# Sequence changes in an antibody Fv directed at a Peptoniphilus DUF1659 protein

The target is a DUF1659 domain-containing protein from Peptoniphilus, possibly represented here by a single domain.

Target sequence: MAKVNVSRKLKTKLNAGLGKNGKESYKTISLDRLEENVSTENALKVGEFIGKIVDKKVKSVTKVSEEEITSEL

Starting antibody Fv: VH: EVQLVESGGGLVQPGGSLRLSCAASGFTFGLHYMHWVRQAPGKGLEWVASIFPIIGTTSYADSVKGRFTISADTSKNTAYLQMNSLRAEDTAVYYCARDHLSLSEESGHLSYAGMAYWGQGTLVTVSS VL: DIQMTQSPSSLSASVGDRVTITCRASQSISKYLAWYQQKPGKAPKLLIYSGSTLQSGVPSRFSGSRSGTDFTLTISSLQPEDFATYYCQQENRRSWTFGQGTKVEIK

Co-folded model of the target and the binder:
């Protein structure tokens, strides 16, 4: 019987100013253990709040789900 | 400065209802879980309910499911616990608590940590 | 809900003693366990979160460790202000259950 471990994260991509090459650079903040069934609207609310906390503009917000599948014990 | 102030406790008969309030100041409601934790006289701590206010997700201890409802009004920075069908075993000091939000600069991880902030508690007595 | 079993329920110790308190989760909770200190008539105080991370302002004589579902709080050299009741608490974000507590008394 296979064991499935689920990891859910919210990744907020933020504008971090200009990089070495003069192009826009980005920083991502990951919020761990995101609850399942978070709507896209609510995910955006969370991402925008994170941007507010760190005083950076939000480029995008991504819901990430990963499943680790292993054999039983 | 983070402050949590509980109110709404008192004496109530079995089967009655009470609504507790937790007024928060010194931070903006959002990514912080808000909790109600109770302690019966001479007993240990018992988690009751939690809410993630920005999304509105709730969780309840088995002992209170169907009888208690946690809610939050983000415009008032206040969490509530509606307690219905009260029983003698619900007699306790009820604490409001908030988690600590931590950010690892190196990894970019934002995570929740234990209940770092607690109110003074409000006493609920359920007695005939 | 996940059950948290603390041991011992109480202990007697002298100032300067090394004290250990254990907490076992009924199922995996990863590292997500916190330790609290509570004195009579006061709200609990967070000591350690995420198994081993010391809360700001907490003395370094407090430490936490994990082995699987077993967690340990250690006070390396007990001080007079450390006589209190200690609670573990898991944070799997579906529930936030506490252990039954461990009372640390002066010998």
């Amino acid at each position: 019987m296979a064991k499935v471990n689920v990891s859910r994260k919210l990744k907020t991509k933020l504008n971090a100013g200009l990089g070495k090459n003069g192009k826009e650079s980005y920083k991502t903040i990951s919020l761990d253990r995101l609850e399942e069934n978070v709507s896209t609207e609510n995910a955006l609310k969370v991402g925008e709040f994170i941007g507010k906390i760190v005083d950076k503009k939000v480029k995008s917000v991504t819901k990430v789900s990963e499943e680790e599948i292993t054999s039983e014990l | 400065e983070v402050q949590l102030v509980e109110s709404g406790g008192g004496l109530v008969q079995p089967g009655g209802s009470l609504r507790l309030s937790c007024a928060a100041s010194g931070f903006t409601f959002g990514l912080h879980y808000m909790h109600w934790v109770r302690q019966a006289p001479g007993k240990g701590l018992e988690w009751v309910a939690s809410i993630f206010p920005i999304i509105g997700t709730t969780s309840y201890a088995d002992s209170v499911k169907g009888r208690f409802t946690i809610s939050a009004d983000t415009s008032k920075n206040t969490a509530y616990l509606q307690m219905n069908s009260l029983r003698a075993e619900d007699t306790a000091v009820y604490y409001c608590a908030r988690d600590h939000l931590s950010l690892s600069e190196e990894s970019g991880h934002l995570s929740y940590a234990g209940m770092a902030y607690w109110g003074q508690g409000t006493l609920v007595t359920v007695s005939s | 809900d996940i059950q948290m079993t603390q041991s011992p329920s109480s202990l007697s110790a002298s100032v300067g003693d090394r004290v250990t308190i254990t907490c076992r989760a009924s199922q995996s909770i990863s590292k997500y366990l916190a330790w609290y200190q509570q004195k009579p008539g006061k709200a609990p105080k967070l000591l350690i979160y995420s198994g081993s991370t010391l809360q700001s302002g907490v003395p370094s004589r407090f430490s936490g460790s994990r082995s699987g579902t077993d967690f340990t709080l250690t006070i390396s050299s007990l001080q007079p202000e450390d006589f209190a009741t200690y609670y573990c608490q898991q944070e799997n974000r579906r529930s936030w259950t506490f252990g039954q507590g461990t009372k640390v008394e002066i010998k």

Residues are numbered sequentially along each chain, without an antibody numbering scheme. The prefixes H: and L: mark the binder's heavy and light chains, and unprefixed residues belong to the target. All structures and effects of sequence changes are inferred by computation, not measured.

The site combines a strand (K27 to D32), the following loop (R33 to E35) and a helical face bearing N42, K45, V46, F49, I50 and I53. In the starting model, CDR-H1 and CDR-H2 lie against the helix, CDR-H3 pairs with the strand, and the light chain meets R33. Each trial is compared with the parent sequence, the best design up to that point.

## H:S111G and H:Y112K

Against the target, H:S111G with H:Y112K makes for a far worse predicted binder. In the parent's CDR-H3, H:S111 only grazes D32, while H:Y112 packs on target L31. The variant has no reliable pose. Lysine would put a charge beside a leucine and glycine could loosen the loop, but these effects cannot be separated.

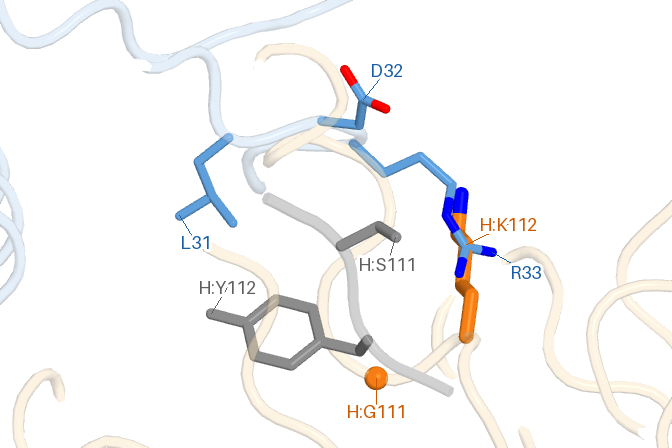
H:Y112K and H:S111G, overlaid on the parent's pose near target L31, D32 and R33, with old side chains gray, new ones orange and target residues blue. Only one of the repeated predictions is pictured each time, with dashes for its possible hydrogen bonds; some don't hold up in repeat predictions, and the text doesn't count them.

## H:L31W

Prediction places H:L31W far below the parent sequence. This CDR-H1 leucine rests on F49, I50 and I53 of the helix, and with tryptophan no dependable complex is obtained. Both side chains are hydrophobic, so the likely difficulty is fitting a large, rigid indole into space suited to leucine.

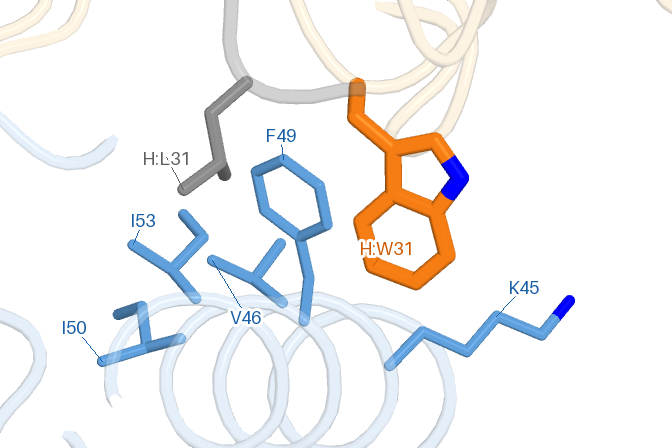
H:L31W with target K45, V46, F49, I50 and I53.

## H:I54V and L:R94H

H:I54V with L:R94H is a probable wash for binding. In CDR-H2, valine keeps the isoleucine's contacts with V46 and F49 but no longer reaches K45. In CDR-L3, histidine lies against E35, whereas the arginine has no persistent partner. The hydrophobic core of the position 54 contact survives, although a small loss and gain could be cancelling. Neither change is kept.

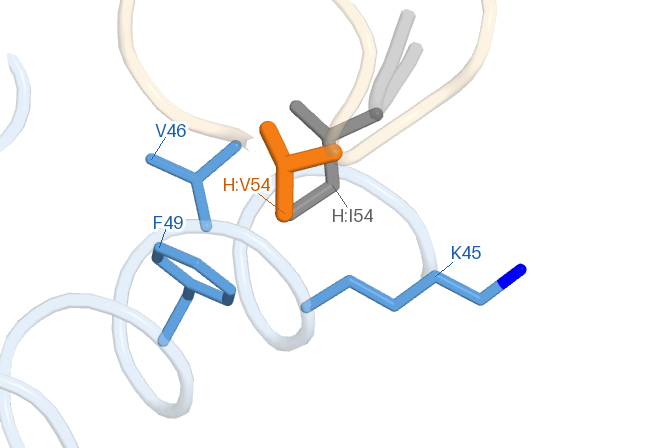
H:I54V with target K45, V46 and F49.

## L:E91Q

Computed against the parent sequence, L:E91Q is about flat for binding. This CDR-L3 residue makes a backbone hydrogen bond to R33 as either glutamate or glutamine. Removing the charge at little cost suggests that the glutamate's carboxylate contributes little. The parent is retained.

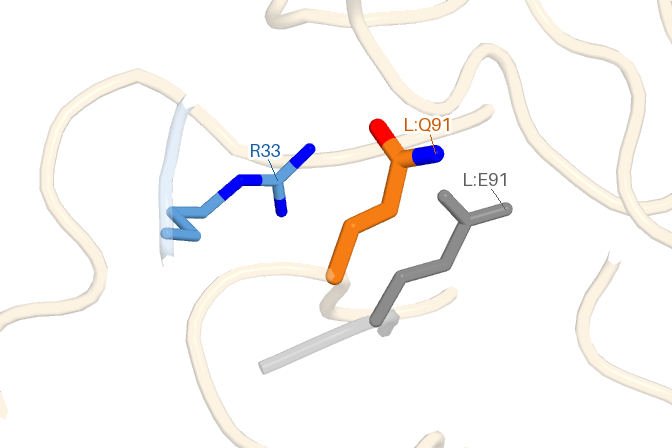
L:E91Q with target R33.

## H:I55R and H:L101T

The predicted effect of H:I55R with H:L101T on binding is strongly negative. H:I55 in CDR-H2 packs against N42, while H:L101 in CDR-H3 has no stable target contact. The variant cannot be placed with confidence. A long, charged arginine may fit poorly against the helix, or threonine may alter the support of CDR-H3.

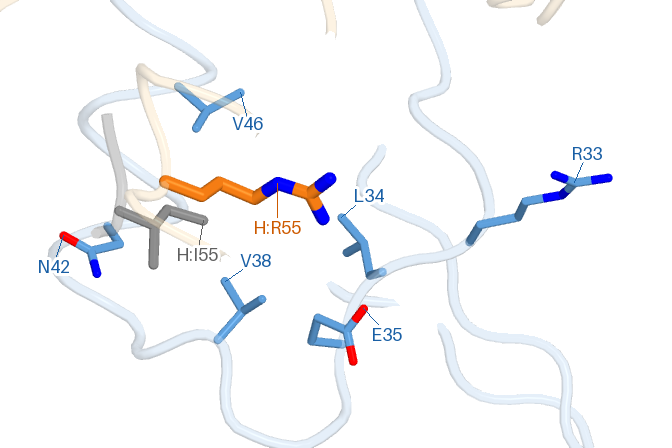
H:I55R with target R33, L34, E35, V38, N42 and V46.

## H:G30Q and H:G108H

Together, H:G30Q and H:G108H make for a worse binder in the model. Glutamine in CDR-H1 packs on F49, which glycine only brushes. Histidine in CDR-H3 preserves the main-chain bond with S30 and adds contact with K27. Nearby, H:H109 gains contact with S30, but H:L110 loses target L31. The new surface contacts may not repay that hydrophobic loss, and either glycine may permit a backbone shape that larger residues disfavor.

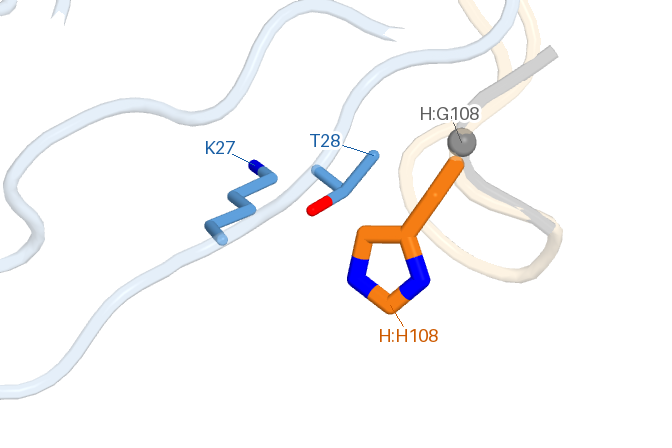
H:G108H with target K27 and T28.

## H:I54K and H:G108Y

Modelling ranks H:I54K with H:G108Y far below the parent sequence, and yields no trustworthy pose. Lysine replaces an isoleucine lying on K45, V46 and F49, potentially bringing like charges together at a largely nonpolar patch. Tyrosine adds bulk where glycine pairs with the S30 backbone. Either could be responsible.

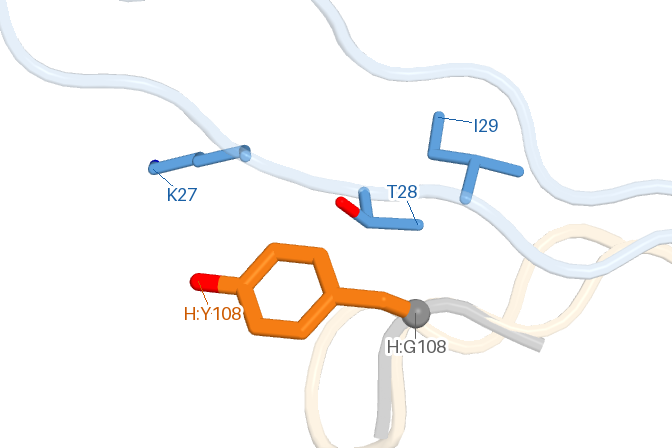
H:G108Y with target K27, T28 and I29.

## L:E91D

L:E91D is a probable improvement in binding. Aspartate keeps the backbone hydrogen bond to R33 and adds a salt bridge with it. Since glutamate has the same charge yet performs like glutamine, the benefit seems to come from the shorter side chain positioning its carboxylate better. This variant becomes the parent sequence.

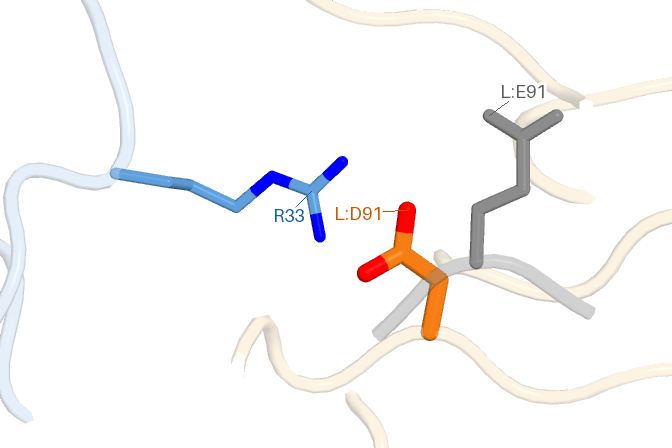
L:E91D with target R33.

## L:S28Q and L:Y32Q

For L:S28Q with L:Y32Q, the computed outcome is strongly negative for binding. Position 28 of CDR-L1 makes no lasting target contact in either form, and position 32 packs on R33 in both. Elsewhere, H:H109 gains contact with D32 and H:T57 stops packing on E35. These shifts hardly explain so large a drop. An aromatic ring may support arginine better than an amide does, though that change is not isolated.

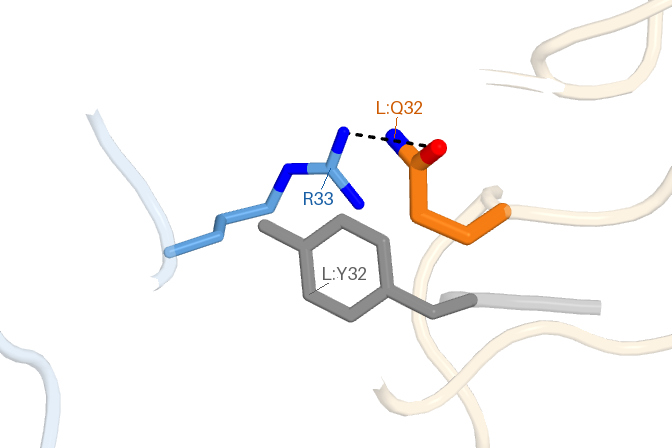
L:Y32Q with target R33.

## H:Y33S

The expected effect of H:Y33S on binding is neutral. The CDR-H1 tyrosine hydrogen bonds to E35, while the much shorter serine has no regular contact with the target. The bond thus appears dispensable in this background, perhaps because water can satisfy the glutamate instead. Tyrosine stays in the parent.

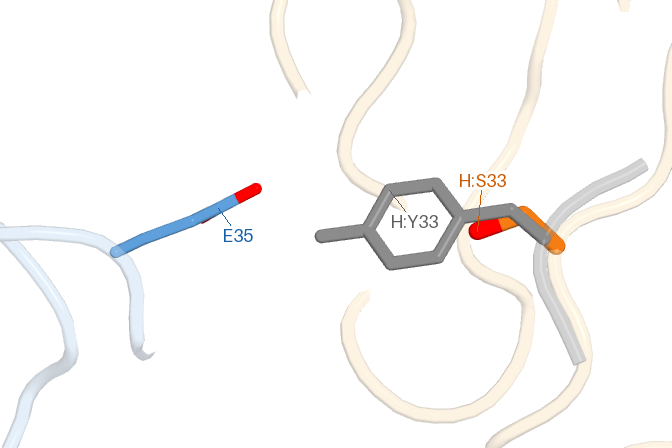
H:Y33S with target E35.

## H:T28V

H:T28V makes for an essentially unchanged predicted binder. Threonine in CDR-H1 packs against F49, whereas the similarly shaped valine makes only marginal contact. Greater hydrophobicity brings no evident reward at this apparently peripheral position, and the change is not adopted.

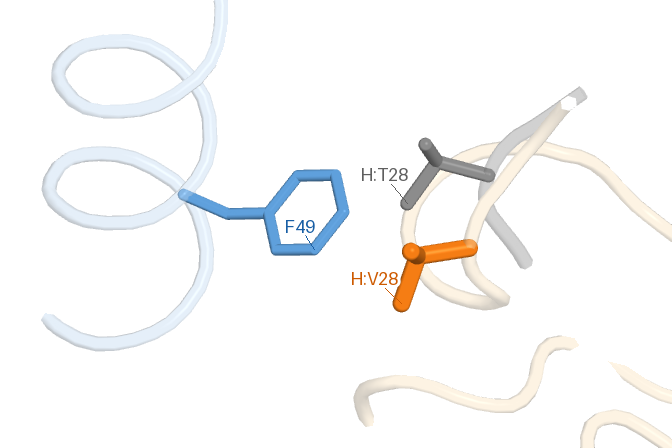
H:T28V with target F49.

## H:S111D

Prediction puts H:S111D about level with the parent sequence. In the current parent, the serine hydrogen bonds to D32. Aspartate loses this contact, as might be expected of two carboxylates, and H:L110 loses its main-chain bond with D32 as well. The contacts do not explain why this costs so little, but that end of the strand pairing seems tolerant. Serine is retained.

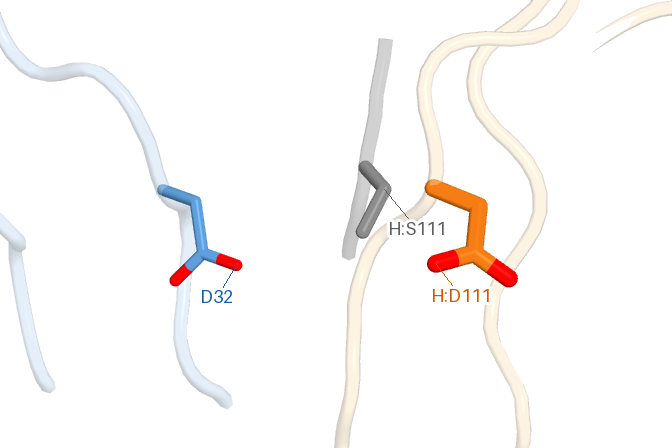
H:S111D with target D32.

## H:F52W and L:S95P

H:F52W with L:S95P is a probable gain for binding. In CDR-H2, phenylalanine just reaches E35 and V46, while tryptophan packs on target L31, L34, E35 and V46, spanning strand, loop and helix. Position 95 of CDR-L3 has no consistent target contact before or after.

The surroundings also adjust. H:Y33 packs on E35, and H:I54 and H:Y112 gain backbone hydrogen bonds to K45 and R33, respectively. H:I55 loses V46, H:T57 loses its hydrogen bond to E35, and L:R93 no longer holds its positive charge near R33. Better filling by the indole is a plausible explanation, but proline could contribute by shaping CDR-L3. Both changes enter the parent sequence.

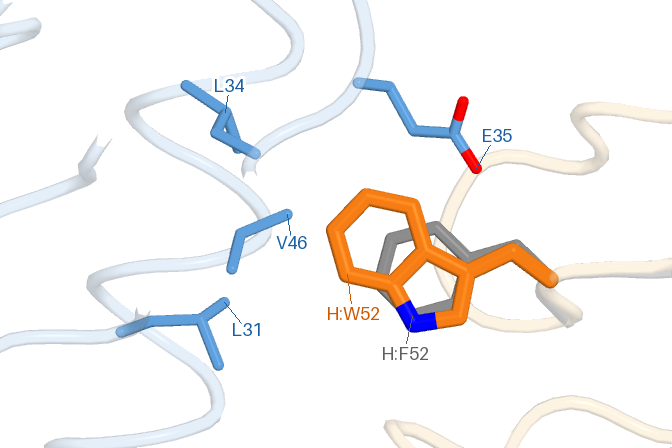
H:F52W with target L31, L34, E35 and V46.

## H:T57L and L:R94Y

Computed against the new parent, H:T57L with L:R94Y is roughly flat for binding. Leucine in CDR-H2 packs on E35 as threonine does. Tyrosine replaces the salt bridge that L:R94 now makes to E35 with packing, while H:Y33 and H:W52 cease to pack on that residue. E35 seems to accept different sets of neighbors, and the parent stands.

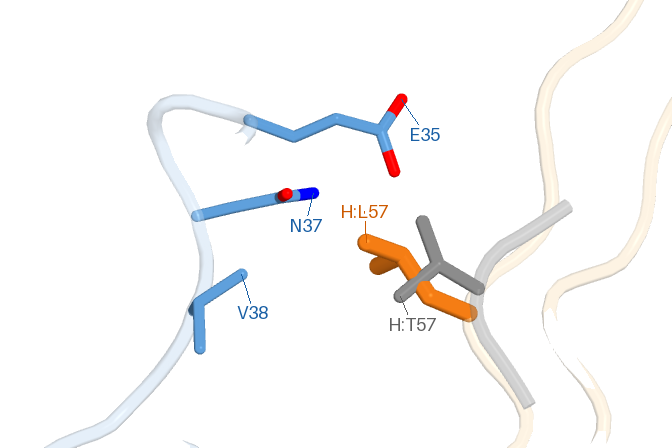
H:T57L with target E35, N37 and V38.

## H:I54L and H:L110I

The modelled effect of H:I54L with H:L110I on binding is neutral. Leucine at 54 keeps V46 and F49 but loses the backbone bond to K45. Isoleucine at 110 preserves the main-chain pairing with S30 and D32 and the packing on target L31 and I50, and adds I29. H:T57 regains its hydrogen bond to E35. Both positions appear to accept a similarly sized aliphatic residue, but neither change is carried forward.

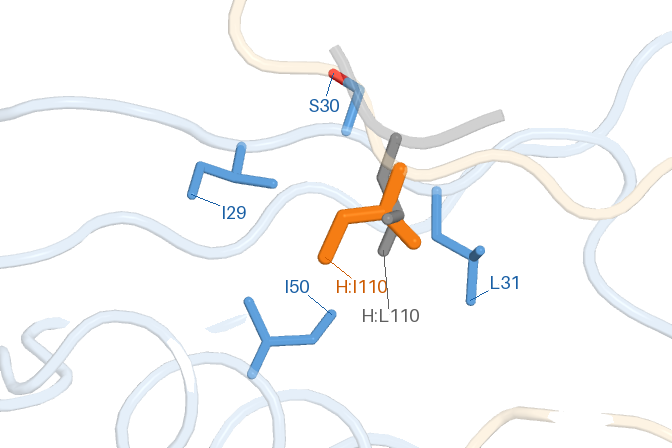
H:L110I with target I29, S30, L31 and I50.

## H:H109K and L:R94Y

Against the target, H:H109K with L:R94Y makes for a better predicted binder. The CDR-H3 histidine hydrogen bonds to D32, whereas lysine only skims I29 and S30. Tyrosine gives up the salt bridge to E35 and has no sustained target contact, while H:T57 recovers its hydrogen bond to E35. These contacts do not readily account for the gain. The earlier neutral result for L:R94Y includes H:T57L, so it cannot assign the benefit to lysine. Both changes are kept.

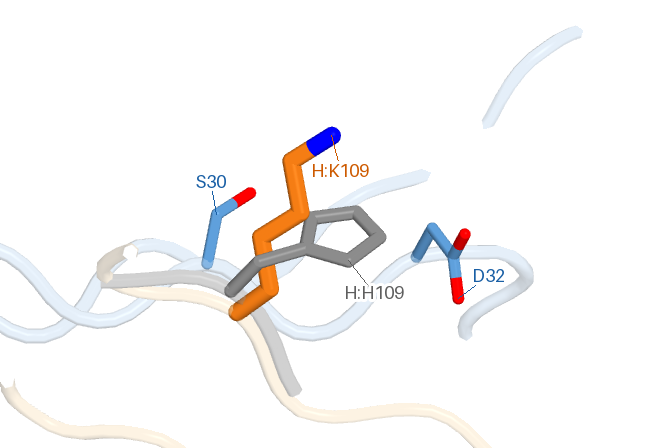
H:H109K with target S30 and D32.

## The resulting design

The best design carries H:F52W, H:H109K, L:E91D, L:R94Y and L:S95P. It has a confidently modelled interface and is predicted to bind far better than the starting Fv.

Final sequence: VH: EVQLVESGGGLVQPGGSLRLSCAASGFTFGLHYMHWVRQAPGKGLEWVASIWPIIGTTSYADSVKGRFTISADTSKNTAYLQMNSLRAEDTAVYYCARDHLSLSEESGKLSYAGMAYWGQGTLVTVSS VL: DIQMTQSPSSLSASVGDRVTITCRASQSISKYLAWYQQKPGKAPKLLIYSGSTLQSGVPSRFSGSRSGTDFTLTISSLQPEDFATYYCQQDNRYPWTFGQGTKVEIK

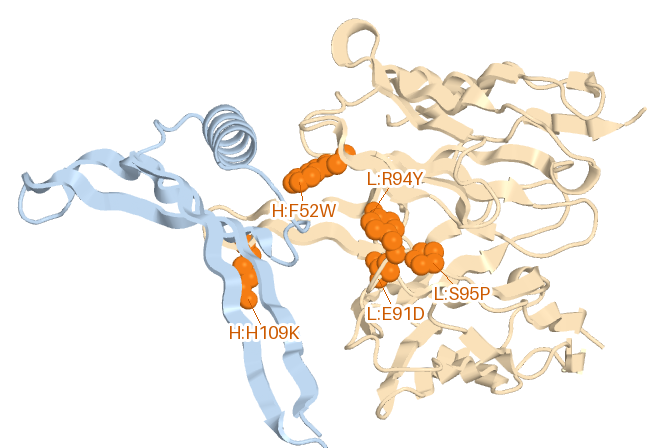
The final complex, with the target pale blue, the binder pale orange and side chains that differ from the start as orange spheres.

## What the target asks of a binder

The predictions favor moderately sized aliphatic residues against the helix: H:L31 on F49 and I53, H:I54 on V46 and F49, and H:I55 beside V38 and N42. The best design places a larger aromatic, H:W52, among target L31, L34, E35 and V46. Along the strand, H:G108 and H:L110 provide main-chain pairing, with leucine or isoleucine at 110 covering target L31 and I50. H:L103 packs on I29 and H:Y112 on target L31, while H:E105 pairs with a lysine, K27 initially and K56 finally.

At R33, the predictions favor the short acid L:D91 alongside the aromatic L:Y32, although only the backbone bond of L:D91, and not its salt bridge, is evident in the final model. Individual polar contacts to D32 and E35 appear more negotiable.

The clearest change to avoid is tryptophan at H:31. Positive charge at H:54, H:55 or H:112, bulk at H:108 and loss of the ring at L:32 also accompany poorer predicted binding, but each is seen only together with a second change.